Ranking minibinder variants against a 2Fe-2S ferredoxin-type protein

The target is a 2Fe-2S ferredoxin-type domain-containing protein from Burkholderiales.

Target sequence: MHDEPPVPTITLAPLGARFPAGAGTVLQAAEAAGLDLPSSCRNGTCRTCLCRLQSGTVRYLVEWPGLSIEEKRDNYLLPCVAVATSDLVVSAPLAKRRV

Starting binder: GPPKLSDEEMYNKARLYLPPDYIKFTFGKYAERQLAKQGKSAKGMSKATRDRLFREFVRYYAPSLYEKLMNQ

Co-folded model of the target and the binder:
Amino acid sequence: MHDEPPVPTITLAPLGARFPAGAGTVLQAAEAAGLDLPSSCRNGTCRTCLCRLQSGTVRYLVEWPGLSIEEKRDNYLLPCVAVATSDLVVSAPLAKRRV
Amino acid sequence: GPPKLSDEEMYNKARLYLPPDYIKFTFGKYAERQLAKQGKSAKGMSKATRDRLFREFVRYYAPSLYEKLMNQ
Repeated sequence: MHDEPPVPTITLAPLGARFPAGAGTVLQAAEAAGLDLPSSCRNGTCRTCLCRLQSGTVRYLVEWPGLSIEEKRDNYLLPCVAVATSDLVVSAPLAKRRV
Repeated sequence: GPPKLSDEEMYNKARLYLPPDYIKFTFGKYAERQLAKQGKSAKGMSKATRDRLFREFVRYYAPSLYEKLMNQ
């Protein structure tokens, strides 16, 4: 009754940054950790945040993320509307530490 | 079940469920990509072409909505 599941850990490759998923989206978690990822619409439609999931699983906050069924099968994700449901490794070569 | 909707009927029904930004940006980009494969621009796309591409788009991007509408 009082057990808390571990908070998932997100790793961005190739940069190697690791941070907790938190309560929000993958994008929000990265920003809270001082990292910038490409973004624009933040509602899952424009695909500017498109990157690839190397391992783990996500759920989406919107019914219609801007990914085809084939892209989901090929592990593409939209961090701006994806929530980690496990530890993640995300291929995000454009990620940068905010200075 | 078998298809019950024309391309035009699918367009009119499905667009009531999909957010405007999703149609504008996600479908818009999909249509551009599909037409570019044929050496065509999406500028001035005919209604018939739009409706055909939108049906394909719903099938591949929102398959649960596609099945819902096709099985009504």

Every structure and outcome here is a computed prediction; none has been measured.

Round 1. The starting binder has no reliable placement on the target, so its contacts are unknown. What happens with Y22V in its second helix and A62Y in a loop?

Prediction: The pair ranks worse, and the start remains the incumbent, the best design so far. One aromatic ring goes and another arrives, but with placement still uncertain, neither change can be singled out.

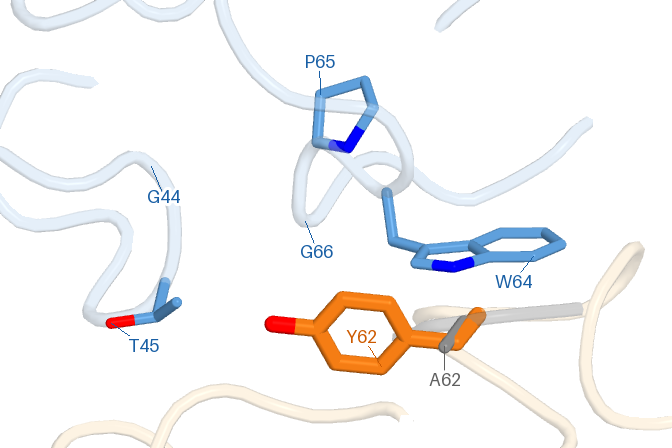
A62Y near target Thr45, Trp64 and Pro65, with the old side chain gray, the new one orange and target residues blue. Each close-up shows one of several predicted models, with close polar atoms joined by dashes; a bond that most other predictions lack is treated as absent in the text.

Round 2. What about T26N in the binder's second helix, together with A62I?

Prediction: Predicted affinity is lower. The changes add an amide and a branched hydrophobic group, but there are no dependable contacts to explain the loss.

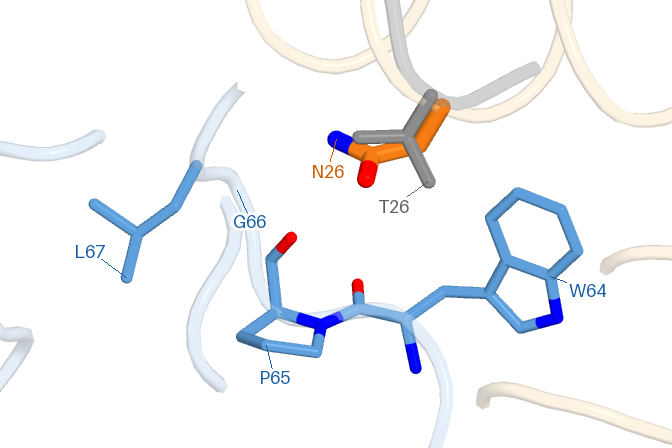
T26N near target Trp64, Pro65, Gly66 and Leu67.

Round 3. How does the binder fare when Y61N replaces a ring in its third helix with a short amide?

Prediction: It ranks worse. Neither version docks convincingly, leaving the cause open.

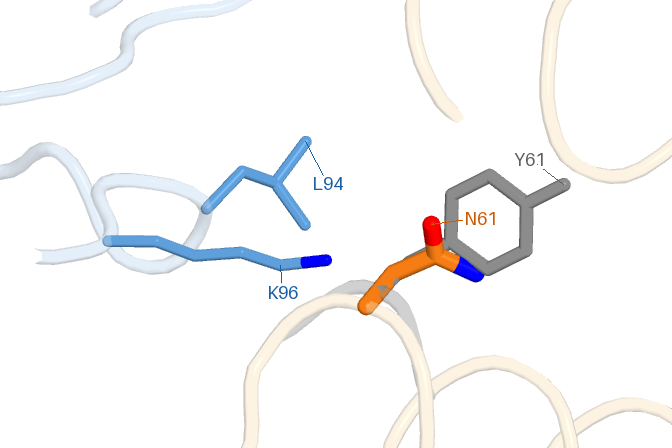
Y61N with target Leu94 and Lys96.

Round 4. What if Y61N comes with its neighbour Y60E and with F25N in the second helix?

Prediction: Trading these three aromatics for polar residues is predicted to destabilize the complex. The binding geometry stays unresolved.

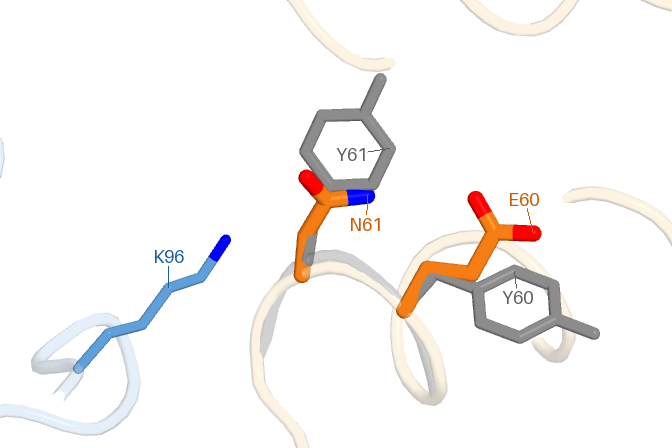
Y61N and Y60E with target Lys96.

Round 5. What does L18V do, shortening a hydrophobic side chain in a binder loop?

Prediction: The variant ranks worse. Valine has less reach than leucine, but no trustworthy pose shows whether that matters here.

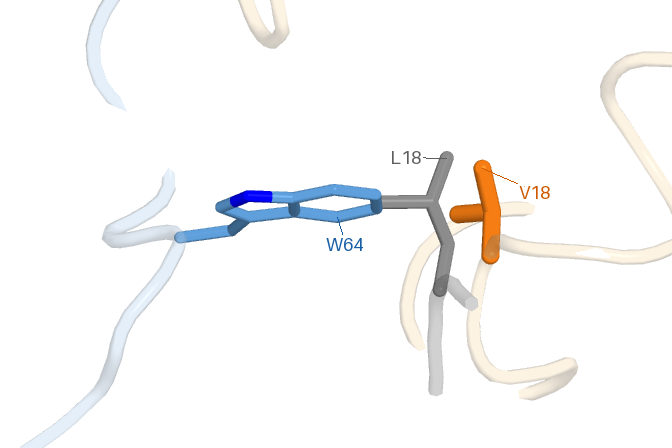
L18V beside target Trp64.

Round 6. In the binder's second helix, F25H makes a ring polar and R33N removes a positive charge. Where does the pair rank?

Prediction: About level with the incumbent, which stays. Contacts can be read in this variant: binder His25 hydrogen-bonds to target Thr45 and rests against Thr45 and Cys46, while binder Asn33 finds no lasting partner. The changes might offset each other, though this round cannot separate them.

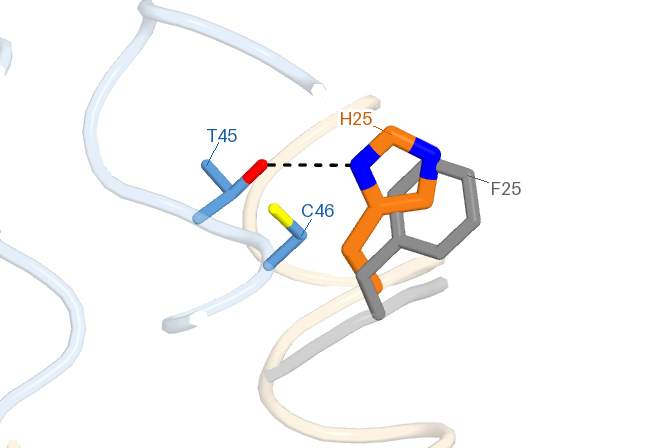
F25H beside target Thr45 and Cys46.

Round 7. How about D21F, replacing an acid with a ring in the second helix, alongside Y61R, replacing a ring with a base?

Prediction: Computed affinity falls. With no credible docking, the structure offers no reason.

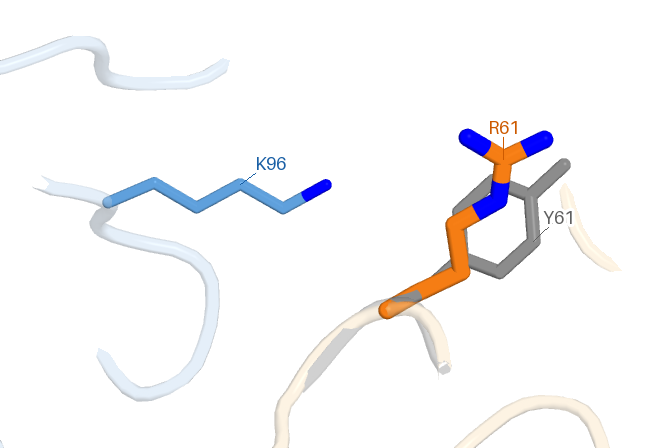
Y61R with target Lys96.

Round 8. And if D21G simply removes that acidic side chain?

Prediction: The ranking is essentially unchanged, and the glycine is not kept. The binder's position remains in doubt.

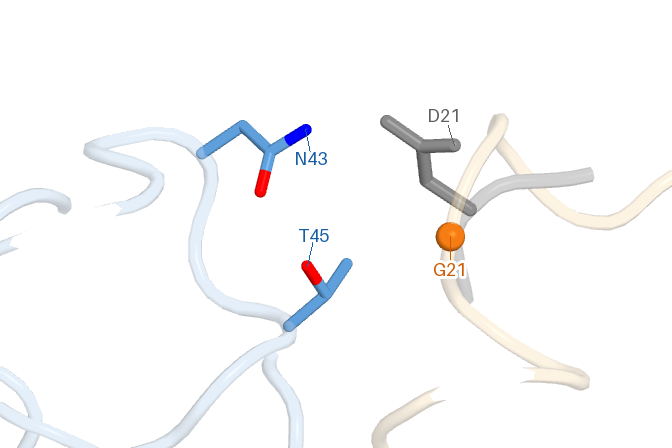
D21G near target Asn43 and Thr45.

Round 9. What follows from K29A, which cuts a long, charged side chain in the second helix down to a methyl?

Prediction: The change is predicted to stabilize the complex and is carried forward. The binder now has a readable interface, yet its Ala29 makes no persistent contact with the target. Alanine may favor the helix, or lysine may have hindered docking; the contacts do not decide.

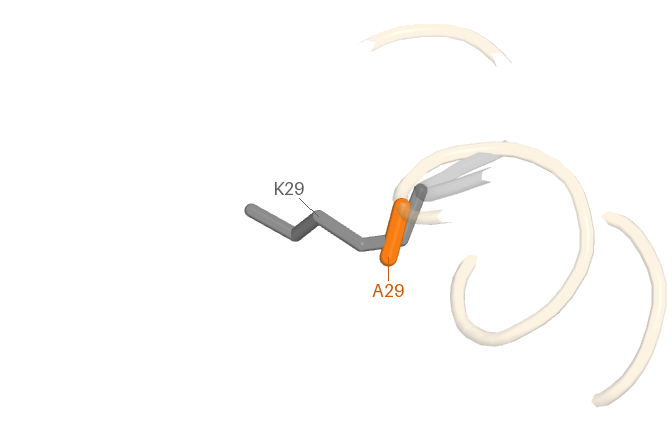
K29A, with no target residue near enough to be drawn.

Round 10. In the new incumbent, binder Tyr61 lies against target Gly66, Leu67 and Ser68. What does Y61N do here?

Prediction: It ranks worse. Binder Asn61 touches target Ser68 and hydrogen-bonds to the backbone of Ile69. The binder shifts, bringing its Pro19 onto target Trp64 but breaking hydrogen bonds from its Asp21 to target Asn43 and from its Tyr22 to the target's Pro65 backbone. Those losses may outweigh the gains.

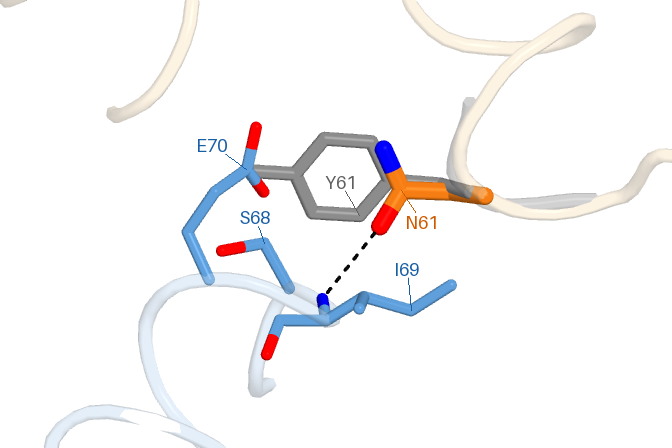
Y61N beside target Ser68, Ile69 and Glu70.

Round 11. Binder Asp21 hydrogen-bonds to target Asn43 and leans on Thr45. How does D21L compare?

Prediction: Predicted affinity drops, and the binder no longer settles into a clear pose. Leucine cannot make that hydrogen bond, and its greasy bulk probably sits poorly beside these polar residues.

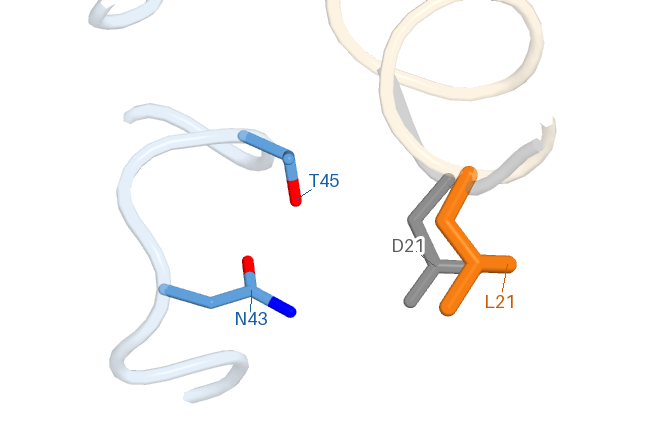
D21L near target Asn43 and Thr45.

Round 12. Binder Ala62 sits against target Trp64. What comes of enlarging it with A62V?

Prediction: Valine is predicted to destabilize the complex. It still meets Trp64, and binder Pro19 joins it there. However, binder Leu65 leaves that ring, and binder Ser64 loses its hydrogen bonds to target Glu63 and Trp64. The branched side chain may push its neighbours away.

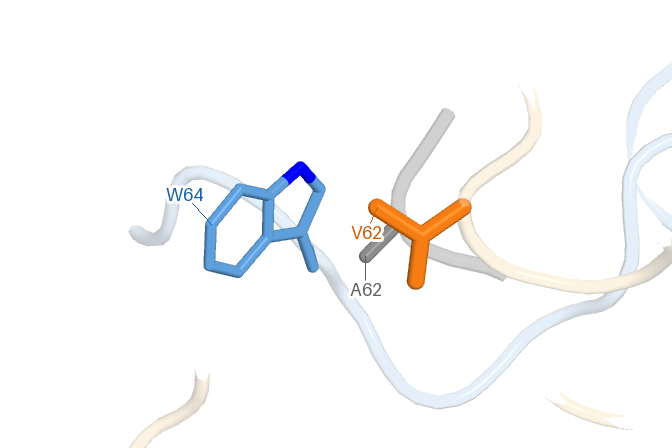
A62V against target Trp64.

Round 13. Binder Phe25 rests on target Thr45, binder Gln38 has no regular partner, and binder Tyr60 makes a backbone-to-backbone hydrogen bond with target Ile69. What do F25N, Q38K and Y60L do together?

Prediction: The trio ranks better, and all three enter the incumbent. Binder Asn25 hydrogen-bonds to target Thr45 and contacts both it and Cys46. The binder's Lys38 stays unengaged, and its Leu60 keeps the backbone bond, which needs no particular side chain. Hydrogen bonds to target Pro65 and Glu63 disappear elsewhere. The new polar contact may help, but no single change can claim the gain.

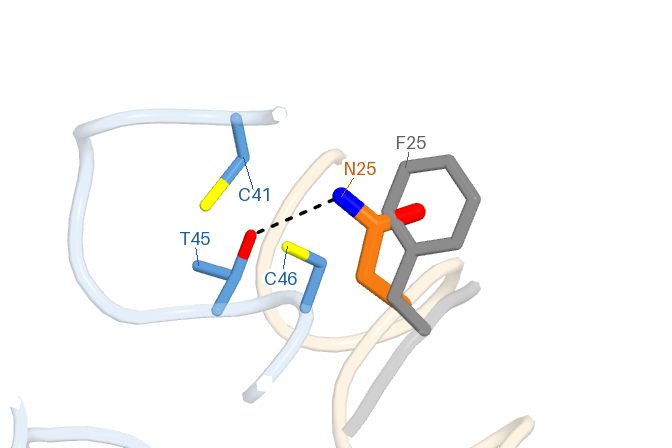
F25N beside target Cys41, Thr45 and Cys46.

Round 14. Binder Asp21 still bonds to target Asn43, and binder Tyr61 still covers target Gly66 through Ser68. What happens when D21G and Y61N arrive together?

Prediction: Predicted affinity is higher, and both are kept. Binder Gly21 only grazes target Thr45, while binder Asn61 fits against target Ser68 and Ile69, hydrogen-bonding to the latter's backbone. The pose moves: the binder's Pro19 reaches target Trp64, its Tyr22 slides from target Thr45 onto Pro65 and Gly66, and its Asn25 retains only a bond to the Thr45 backbone.

Neither change helped alone in earlier backgrounds. Perhaps removing Asp21 eases the shift that Asn61 favors, although the changes from round 13 could also contribute.

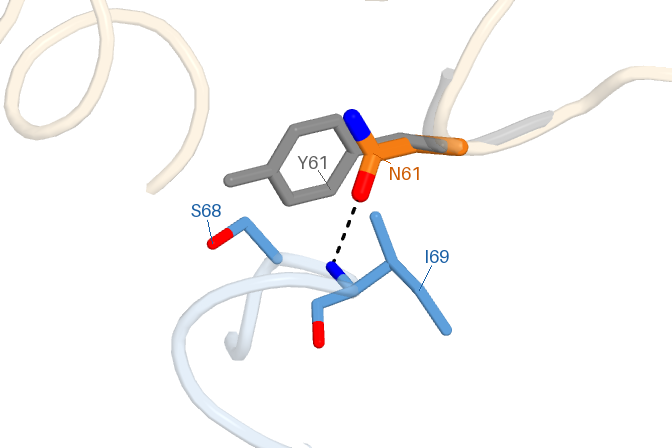
Y61N beside target Ser68 and Ile69.

Round 15. Binder Arg33 now forms salt bridges with target Glu70 and Glu71, lies along Glu71 and hydrogen-bonds to Ser68, despite the like charge of target Arg47 nearby. Binder Asn61 holds the target's Ile69 backbone. How do R33H and N61Y fare?

Prediction: They rank far worse. Binder His33 keeps no stable contact, and binder Tyr61 returns to target Gly66 through Ser68. As the pose shifts, binder Tyr17 replaces Pro19 on target Trp64 and a bond to target Asn43 appears, but bonds to the target backbone at Thr45, Gly66 and Ile69 vanish. Losing polar anchors on both helices is the likely cost, in unknown shares.

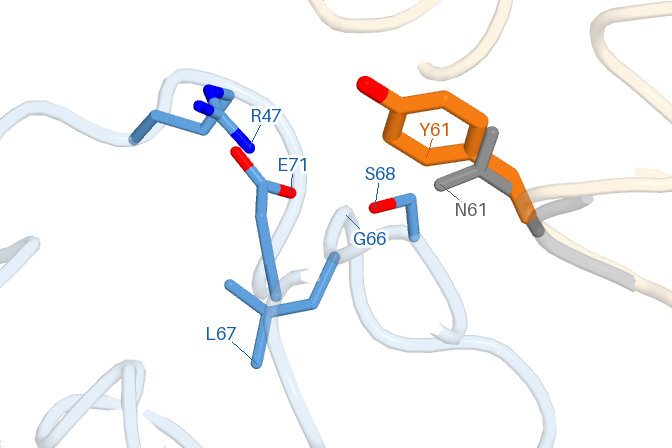
N61Y beside target Gly66, Leu67 and Ser68.

Round 16. What if R33N alone replaces the arginine that engages target Ser68, Glu70 and Glu71?

Prediction: Modelled affinity is lower. Binder Asn33 merely brushes Glu70. A short, neutral amide cannot form the salt bridges, and any relief from repulsion by target Arg47 apparently does not compensate.

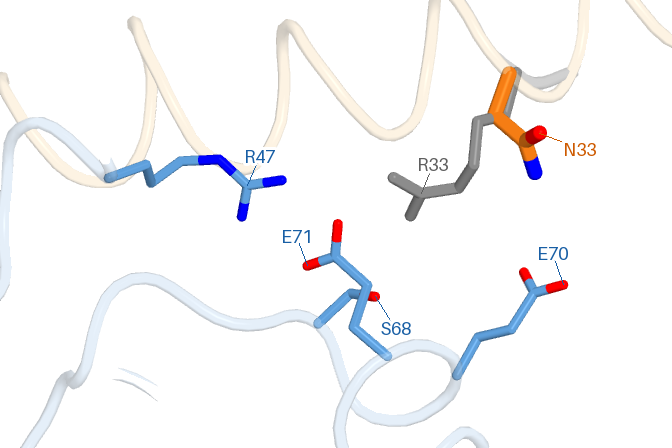
R33N among target Arg47, Ser68, Glu70 and Glu71.

Round 17. Binder Arg33 has both the target's positive Arg47 and its negative Glu70 and Glu71 as neighbours. What does reversing the charge with R33E do?

Prediction: It is predicted to destabilize the complex severely. Binder Glu33 sits near the like charge of Glu70 and gains no bridge to Arg47. With positive ahead of neutral, and neutral ahead of negative, the target's acids seem to set the preference.

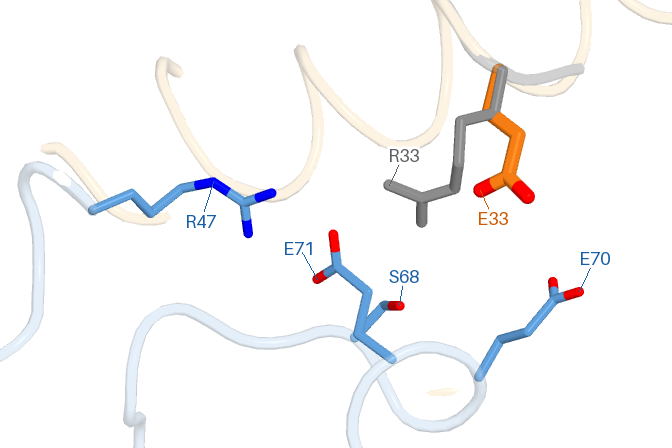
R33E among target Arg47, Ser68, Glu70 and Glu71.

Round 18. Binder Asn61 touches target Ser68 and Ile69 and bonds to the Ile69 backbone. What about N61L, similar in size but nonpolar?

Prediction: Expected affinity is far lower, and the binder's placement becomes uncertain. Leucine's side chain cannot hydrogen-bond, which suggests that the amide's bond helps hold this pose together.

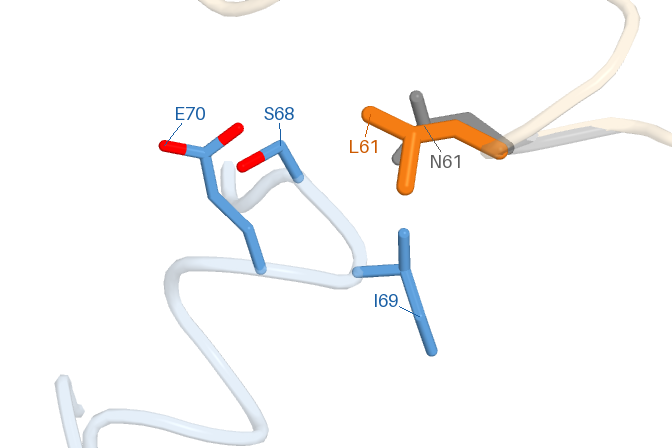
N61L overlaid on the earlier pose, near target Ser68, Ile69 and Glu70.

Round 19. Binder Asn25 hydrogen-bonds to the backbone of target Thr45. What happens when N25F puts the ring back?

Prediction: The variant ranks better and becomes the incumbent. Binder Phe25 spreads across target Thr45, Cys46 and Arg47. In this pose, broad packing is probably worth more than a hydrogen bond for which water competes. Asn25's presence in the successful trio of round 13 was thus no proof of its own value.

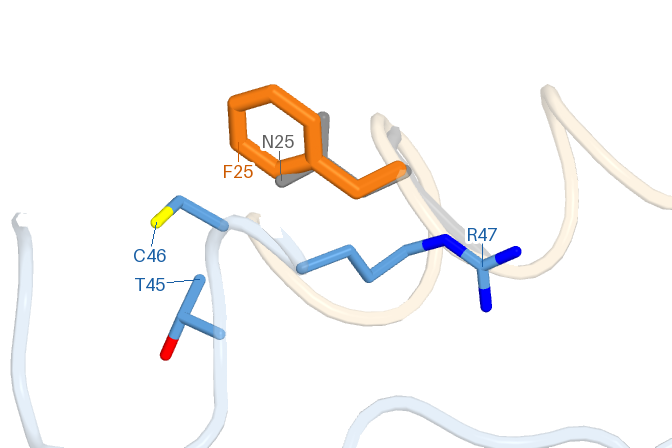
N25F against target Thr45, Cys46 and Arg47.

The best design overall comes from round 19. It carries D21G, K29A, Q38K, Y60L and Y61N, ranks far better than the start, and has a confidently predicted interface.

Final binder: GPPKLSDEEMYNKARLYLPPGYIKFTFGAYAERQLAKKGKSAKGMSKATRDRLFREFVRLNAPSLYEKLMNQ

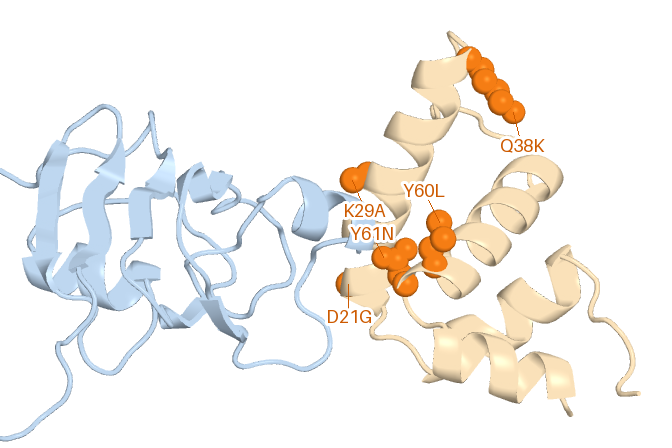
The whole final complex, with the target pale blue, the binder pale orange and side chains that differ from the start as orange spheres.

So what does this target want from a binder? The predictions favor nonpolar packing on its loops. Binder Leu18, Pro19, Tyr22 and a small Ala62 gather around target Trp64, with Tyr22 extending over target Pro65 and Gly66. An aromatic ring at binder position 25 covers target Thr45 through Arg47.

They also favor well-placed polar anchors: binder Arg33 for target Ser68, Glu70 and Glu71, binder Thr26 for the target's Gly66 backbone, and binder Asn61 for the target's Ile69 backbone. That asparagine depends on context, paying off only in the later designs that also carry Gly21. Alanine is preferred to lysine at binder position 29, even without a lasting contact.

On the binder, the predictions argue against a neutral or especially an acidic residue at 33, leucine at 61, hydrophobic bulk at 21 and a larger side chain at 62.